Mutating a nanobody against a bacterial DUF370 protein

The target is a bacterial DUF370 domain-containing protein, possibly one domain of a longer chain. The site combines largely hydrophobic strands with neighbouring helices and loops that add aromatic, polar and positively charged side chains.

Target sequence: MYLHLGQGVVVPYRDVLALFDLDNTSASHLTRRFLERAEQAGQVVNVAEDLPKSFVLCRPAGGEATVYLSQLSTATLLRRAESNSFE

Starting nanobody (VHH): QVKLQQSGGGLVQPGGSLRLSCAASESIGSIEIMGWYRQAPGNQRELVATIMSGGNTNYADSVKGRFTISRDNAKNTVYLQMNNLEPGDTAVYYCNLFYLDDDGKMHVYWGQGTQVTVSS

Here is the predicted structure of the unmutated complex.
Amino acid sequence: MYLHLGQGVVVPYRDVLALFDLDNTSASHLTRRFLERAEQAGQVVNVAEDLPKSFVLCRPAGGEATVYLSQLSTATLLRRAESNSFE
Amino acid sequence: QVKLQQSGGGLVQPGGSLRLSCAASESIGSIEIMGWYRQAPGNQRELVATIMSGGNTNYADSVKGRFTISRDNAKNTVYLQMNNLEPGDTAVYYCNLFYLDDDGKMHVYWGQGTQVTVSS
């Protein structure tokens, strides 16, 4: 099963550690600081040029973590993953 | 160095409640994200709930309204309160924590897993 982040970017759902909506403002300064530090470390991938609605933290087995900035909400990301789940 | 100790699983009847705990062995300064995941036999691992250091949460749709994630930063502990449990909640539950160190490296630690079984 894959999480489709937009612009043809996909990640295996098994590699996803977390996803959060960016329009949740109650903890926004800590979230912004985390994202700024990750960007300074070269760990951020912007999926599209548009303002992002969510971020997705991925870490493949034996690999390094990556933060993806997606223009899709977490609800949309998860709904697409469910529709692509087949036995 | 850092070890996660899970507790609180078990066997419960439908409609029942359990509280899962996951404690880190020592304080890690900037624990950014903590979470709960589950894996049932024959299925891939599912994200259940995650919480950021500032309190933002995310839940899988299947558990919204029934499960609550919380954290106690003084105890370096994350909790999952599971209410109104259903047979579909049967799985091994894993916690994790994630932080970004001063060199920009990301560290992830996983708990050992705890079985939750919901059956009549």
């Amino acid at each position: 099963m894959y999480l489709h982040l937009g612009q043809g970017v996909v990640v295996p759902y098994r590699d996803v550690l977390a996803l959060f909506d960016l329009d949740n403002t109650s903890a926004s300064h800590l979230t912004r600081r985390f994202l700024e530090r990750a960007e300074q470390a070269g760990q951020v991938v912007n999926v599209a040029e548009d303002l992002p609605k969510s971020f997705v933290l991925c870490r493949p087995a034996g690999g390094e973590a990556t933060v993806y900035l997606s223009q899709l909400s977490t609800a949309t990301l998860l709904r697409r993953a469910e529709s692509n789940s087949f036995e | 160095q850092v070890k996660l100790q899970q507790s609180g699983g078990g066997l419960v009847q439908p409609g029942g409640s359990l509280r899962l705990s996951c404690a880190a062995s020592e304080s890690i300064g900037s624990i950014e994200i903590m979470g709960w995941y589950r894996q049932a036999p024959g299925n891939q691992r599912e994200l259940v709930a995650t919480i950021m250091s500032g309190g933002n949460t995310n839940y899988a749709d299947s558990v919204k309204g029934r499960f609550t994630i919380s954290r106690d930063n003084a105890k370096n502990t994350v909790y999952l309160q599971m209410n109104n449990l259903e047979p579909g909640d049967t799985a091994v539950y894993y916690c994790n924590l994630f932080y970004l160190d001063d060199d920009g490296k990301m560290h992830v630690y996983w708990g050992q897993g705890t079985q939750v079984t919901v059956s009549s």

All structures and outcomes here are computed rather than measured, with each effect judged by comparing predicted interfaces. Each variant is made from the reference, the best design so far, and compared with it. Numbering is sequential along each chain, and residues belong to the nanobody unless marked as the target's.

What does L100F/V108R do in CDR3?

Result: Predicted binding is greatly reduced. In the reference, L100 lies against target F34, R37 and A38, and V108 against target L17 and R59. The variant cannot be placed reliably. An arginine beside target R59 may be repelled, but neither mutation is tested alone.

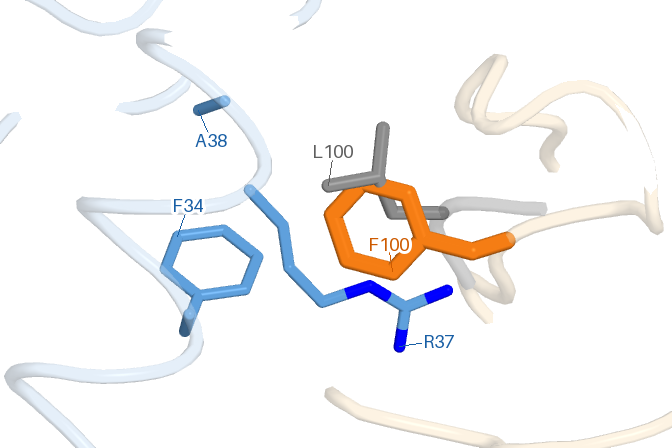
L100F beside target F34, R37 and A38, with the old side chain gray, the new one orange and target residues blue. In every panel, a dashed line is a polar contact in that particular model; only those that persist from model to model count as bonds in the text.

How does N58L in CDR2 fare?

Result: Computed binding goes down. Leucine keeps the contact with target L19 and touches target T74, but cannot make asparagine's hydrogen bond to that threonine. This loss may contribute, as may shifts elsewhere, including the loss of the salt bridge from E32 to target R37.

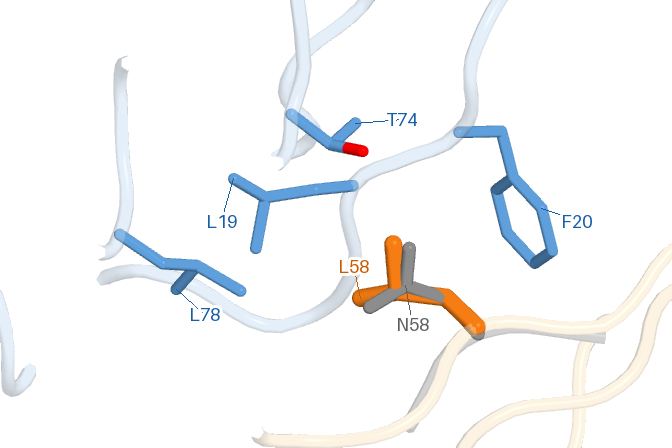
N58L with target L19, F20, T74 and L78.

What follows from M52W/L100I, in CDR2 and CDR3?

Result: The variant underperforms badly in silico and has no dependable pose. M52 normally fits among target F20, T31, F34 and F55. A rigid tryptophan may not fit where flexible methionine does, though the altered branching at position 100 could also matter.

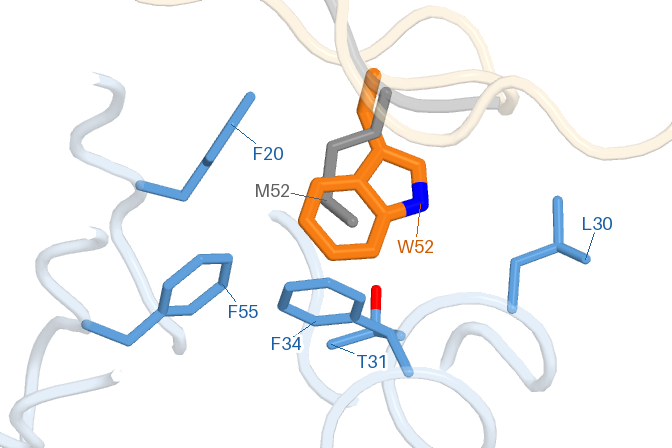
M52W among target F20, L30, T31, F34 and F55.

What is the effect of I51P in CDR2?

Result: Predicted binding falls sharply, and the model finds no convincing complex. I51 only grazes target F20, so there is little direct contact to lose. Proline, which lacks a backbone NH, probably distorts the strand that positions T50 and M52.

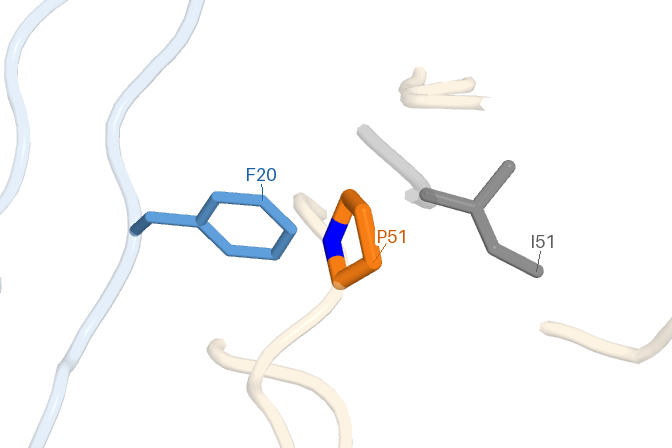
I51P near target F20.

How does N58I/G104M, in CDR2 and CDR3, compare?

Result: Predicted binding is reduced. I58 touches target F20 and T74 without the former hydrogen bond. G104 only skims target A41 and Q43, whereas M104 rests on target R37, which loses its salt bridge to E32. Either mutation could be responsible, although the pattern resembles N58L.

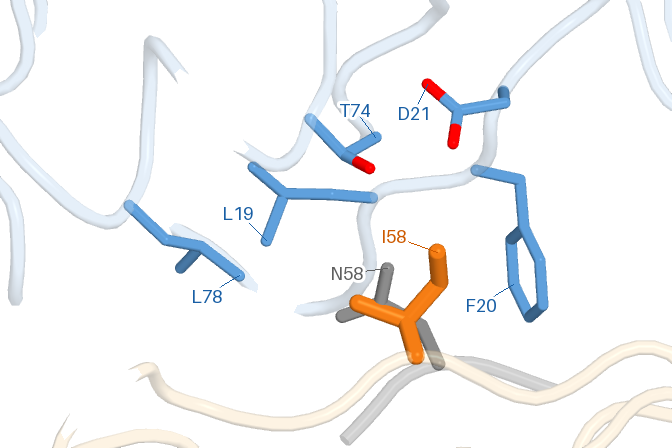
N58I with target L19, F20, T74 and L78.

What happens with I33S/G54S, in CDR1 and CDR2?

Result: Computed binding goes down steeply, leaving no trustworthy pose. I33 covers target A18 and F20, while G54 hardly reaches target L30. Small, polar serine would cover that hydrophobic patch poorly, though losing glycine's flexibility may also cost something.

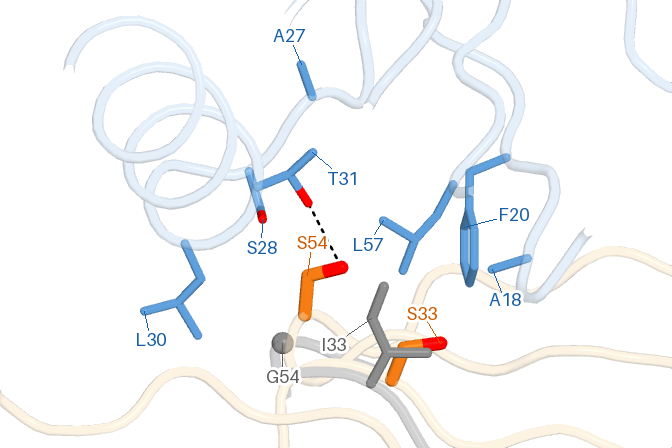
I33S/G54S with target A18, F20, L30 and nearby residues.

What does I51L do?

Result: Predicted binding is essentially unchanged, and the reference stays. Leucine, like isoleucine, only brushes target F20. N56 gains contact with target F20 and a hydrogen bond to the backbone of target D21, to no evident benefit.

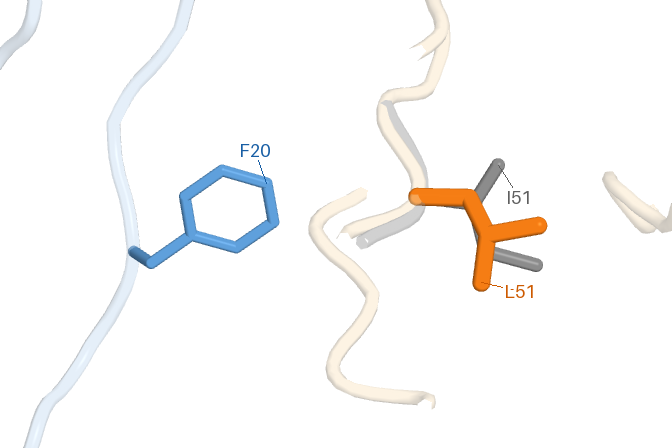
I51L near target F20.

How does T50Y in CDR2 perform?

Result: It underperforms by a wide margin in silico. Compact T50 sits against target A18 and F20. A tyrosine ring may fit poorly against this strand, but with no reliable pose for the variant, that remains an inference.

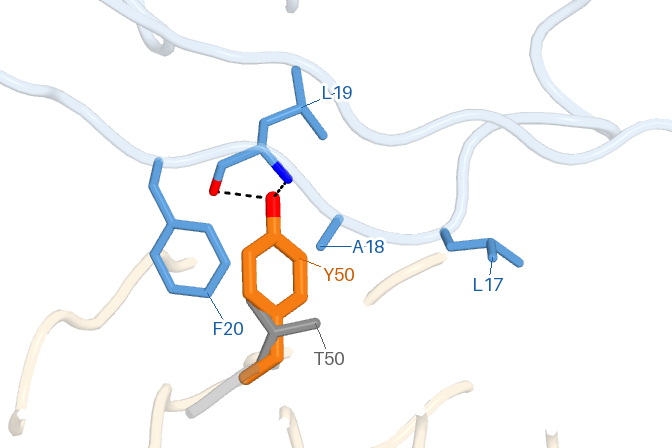
T50Y facing target L17, A18, L19 and F20.

What comes of G54I/N56Q in CDR2?

Result: Computed binding goes down. Both positions start with only marginal contacts. I54 now meets target L30, and Q56 lies against target F20, N24 and A27, hydrogen bonding to target T31 and the backbone of target D21. However, E32 and D101 lose their links to target R37, so the local gains may come at the expense of the fit elsewhere.

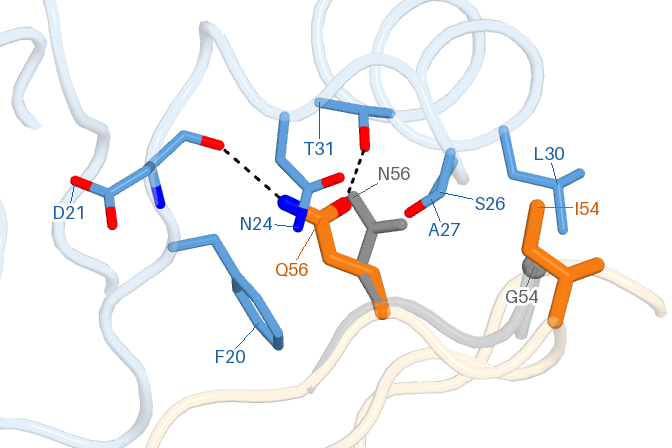
G54I/N56Q with target F20, D21, N24, A27, L30 and T31.

What about N56D/L100T?

Result: Predicted binding is reduced. D56 settles against target A27, but T100 makes no lasting contact, giving up leucine's hold on target F34, R37 and A38. V108 also leaves target R59. Threonine is plausibly too short and polar for this helix face.

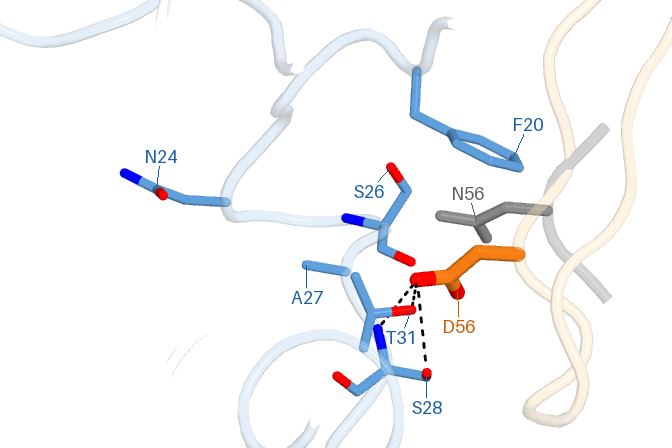
N56D near target F20, S26, A27 and T31.

How does M52I/L100Q fare?

Result: It underperforms the reference in silico. I52 keeps target F20, T31 and F55 but loses target F34. Q100 touches target F34 and R37 and hydrogen bonds to both, the former through its backbone, yet loses target A38. The new polar bonds apparently fail to offset thinner hydrophobic packing at one or both positions.

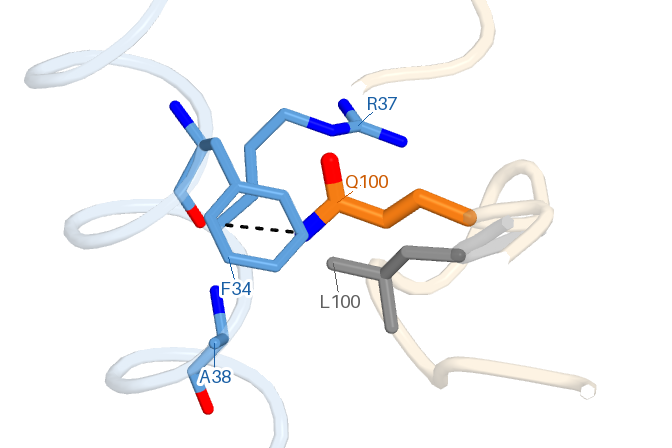
L100Q beside target F34, R37 and A38.

What does I51F do?

Result: Computed binding stays about level, and the mutation is not kept. Even phenylalanine scarcely reaches target F20. New contacts from N56 to target F20 and from the G104 backbone to target Q43 bring no clear gain. Position 51 seems to play a structural role that several hydrophobic residues can fill.

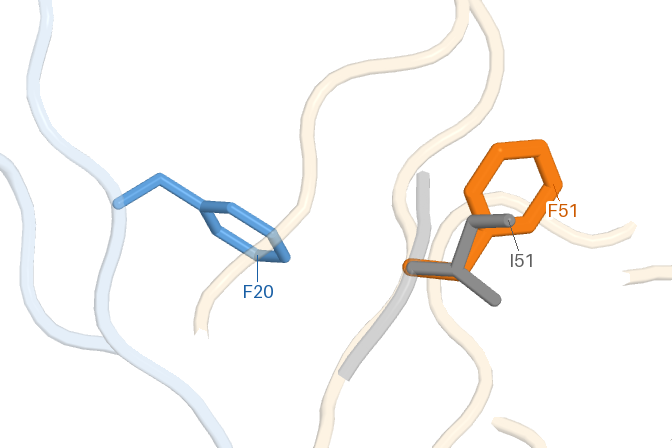
I51F near target F20.

What is the effect of E32Y/G54R, in CDR1 and CDR2?

Result: Predicted binding is greatly reduced, and no credible complex emerges. E32 touches target F34 and forms a salt bridge with target R37, which tyrosine cannot do. R54 would add bulk and positive charge near an arginine-rich target helix. Either change could be the cause.

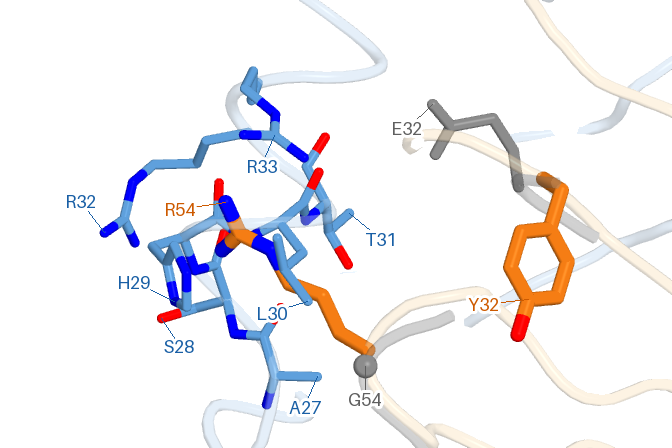
E32Y/G54R laid onto the reference pose, with target residues A27 through R33.

How does T50W/L100E compare?

Result: Computed binding goes down. W50 keeps target A18 and F20, adds target L19 and L78, and hydrogen bonds to the backbone of target L19. E100 forms a salt bridge with target R37 while E32 loses its own, and both leave target F34. Lost helix packing may outweigh the gains. Since tryptophan can be placed here, size alone does not explain T50Y.

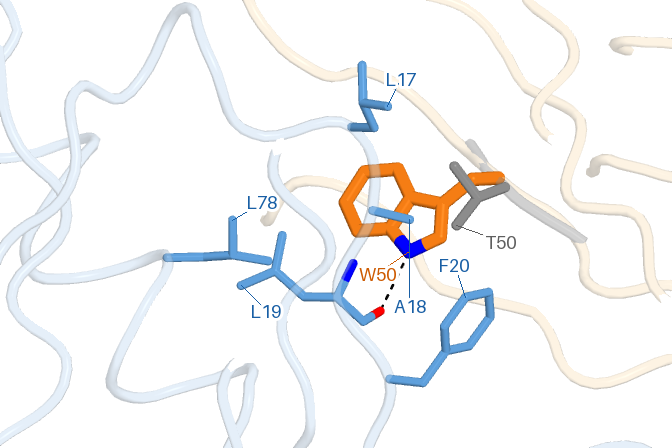
T50W with target L17, A18, L19, F20 and L78.

What happens with N56D/V108L?

Result: Predicted binding is improved, and this variant becomes the reference. Where N56 only skims the surface, D56 hydrogen bonds to target T31. L108 meets the same target L17 and R59 as valine, perhaps more snugly given its longer reach. Neither mutation is isolated, but the outcome suggests that L100T was the liability in N56D/L100T.

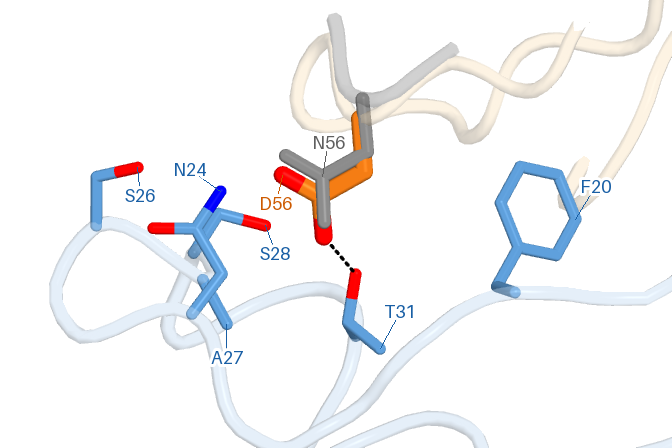
N56D with target F20, S26, A27, S28 and T31.

What follows from E32D/L100W?

Result: It outperforms the reference in silico, and both mutations are carried forward. In the N56D/V108L design, L100 contacts only target R37. W100 keeps the backbone hydrogen bond to that residue and spreads over target F34, Q43 and A65, while M106 shifts from target Q43 to target R59. The broad ring may fill this area better, though the credit cannot be divided. D32 retains target F34 without the salt bridge, so that bridge appears dispensable here.

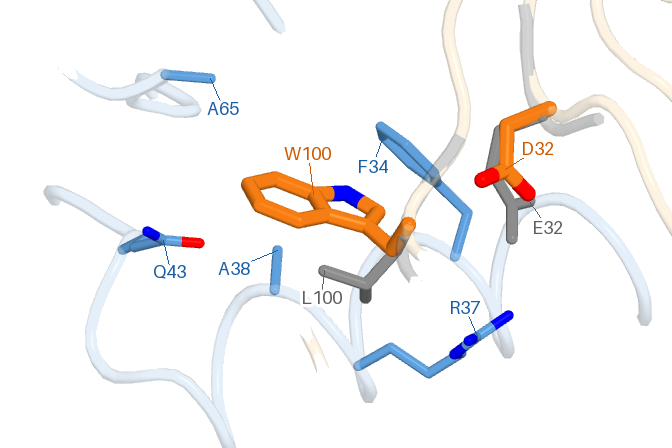
E32D/L100W with target F34, R37, A38, Q43 and A65.

What does W100Y do?

Result: Computed binding goes up, making this the new reference. Tyrosine gives up target A65 but retains target F34 and Q43 and the backbone hydrogen bond. It adds packing against target R37 and A38 and a hydrogen bond to target Q43, while S53 gains target L30. The gain belongs to this single mutation, probably because the smaller ring fits the helix and carries a hydroxyl toward a polar partner.

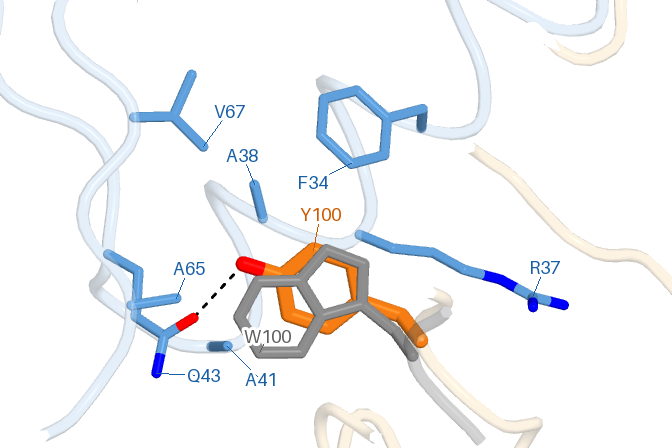
W100Y among target F34, R37, A38, Q43 and A65.

How does D56H/Y100F fare?

Result: Predicted binding is reduced. D56 has only glancing contacts in this reference, as does H56 in the variant. F100 keeps target F34, A38 and Q43 and its backbone hydrogen bond, but loses the hydrogen bond to target Q43 and the packing against target R37. This supports a role for the tyrosine hydroxyl, although D56H may share the cost.

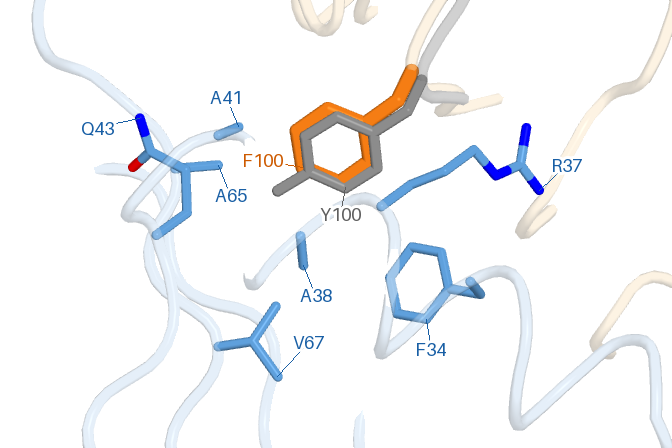
Y100F among target F34, R37, A38, Q43 and A65.

What comes of G54D/N58V?

Result: Predicted binding is about unchanged, so the reference stands. Unlike glycine, D54 rests against target S28 and L30 and hydrogen bonds to target S28 and T31. V58 keeps target F20 and adds target L19, but loses the hydrogen bond to target T74. A gain and a loss may be cancelling.

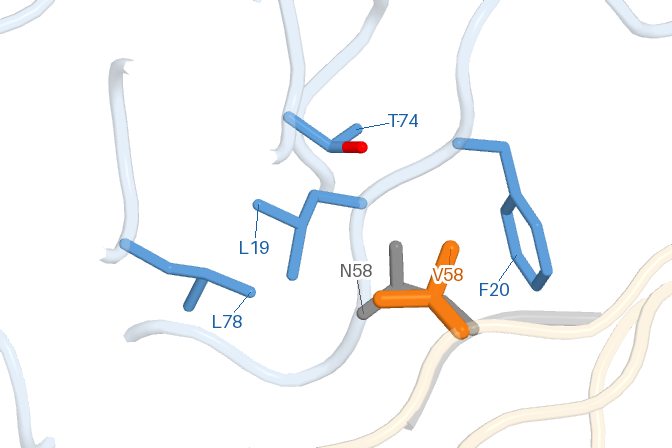
N58V with target L19, F20, T74 and L78.

The best design overall is E32D/N56D/L100Y/V108L. It far outperforms the starting nanobody in silico, and its interface is predicted with confidence.

Final sequence: QVKLQQSGGGLVQPGGSLRLSCAASESIGSIDIMGWYRQAPGNQRELVATIMSGGDTNYADSVKGRFTISRDNAKNTVYLQMNNLEPGDTAVYYCNLFYYDDDGKMHLYWGQGTQVTVSS

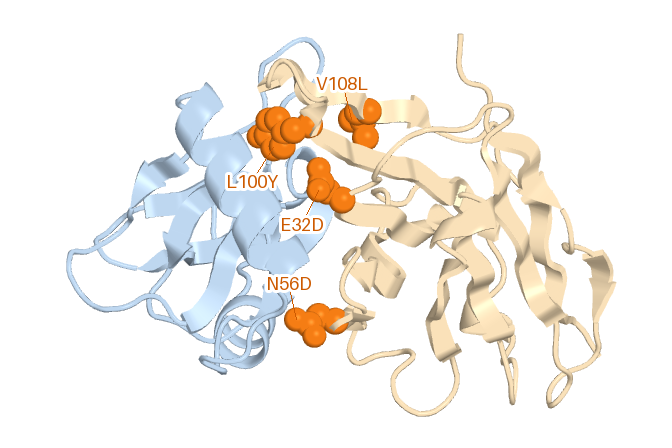
The final complex, with the target pale blue, the nanobody pale orange and side chains that differ from the start as orange spheres.

Against this target, the predictions favor a hydrophobic centre with polar contacts around it. I33, T50, M52 and F98 together cover target A18, F20, F34, F55 and L57, with compact threonine at 50 and flexible methionine at 52 never bettered. Y37, L108 and W110 gather on target L17, while Y37 and L47 make hydrogen bonds involving backbone atoms with target L17 and Y13, respectively.

The clearest preference is tyrosine at 100, which lies along target F34, R37 and A38 and hydrogen bonds to target Q43. Asparagine is favored at 58, probably for its bond to target T74, and D102 supplies the final salt bridge to target R37. Aspartates at 32 and 56 and leucine at 108 are supported only as members of pairs.

The predictions disfavor proline at 51, tyrosine at 50 and leucine at 58. With less certainty, since these came in pairs, they also argue against serine at 33, tryptophan at 52, arginine at 54 or 108, and non-aromatic polar residues at 100. Extra contacts at the rim are not enough by themselves to raise computed binding.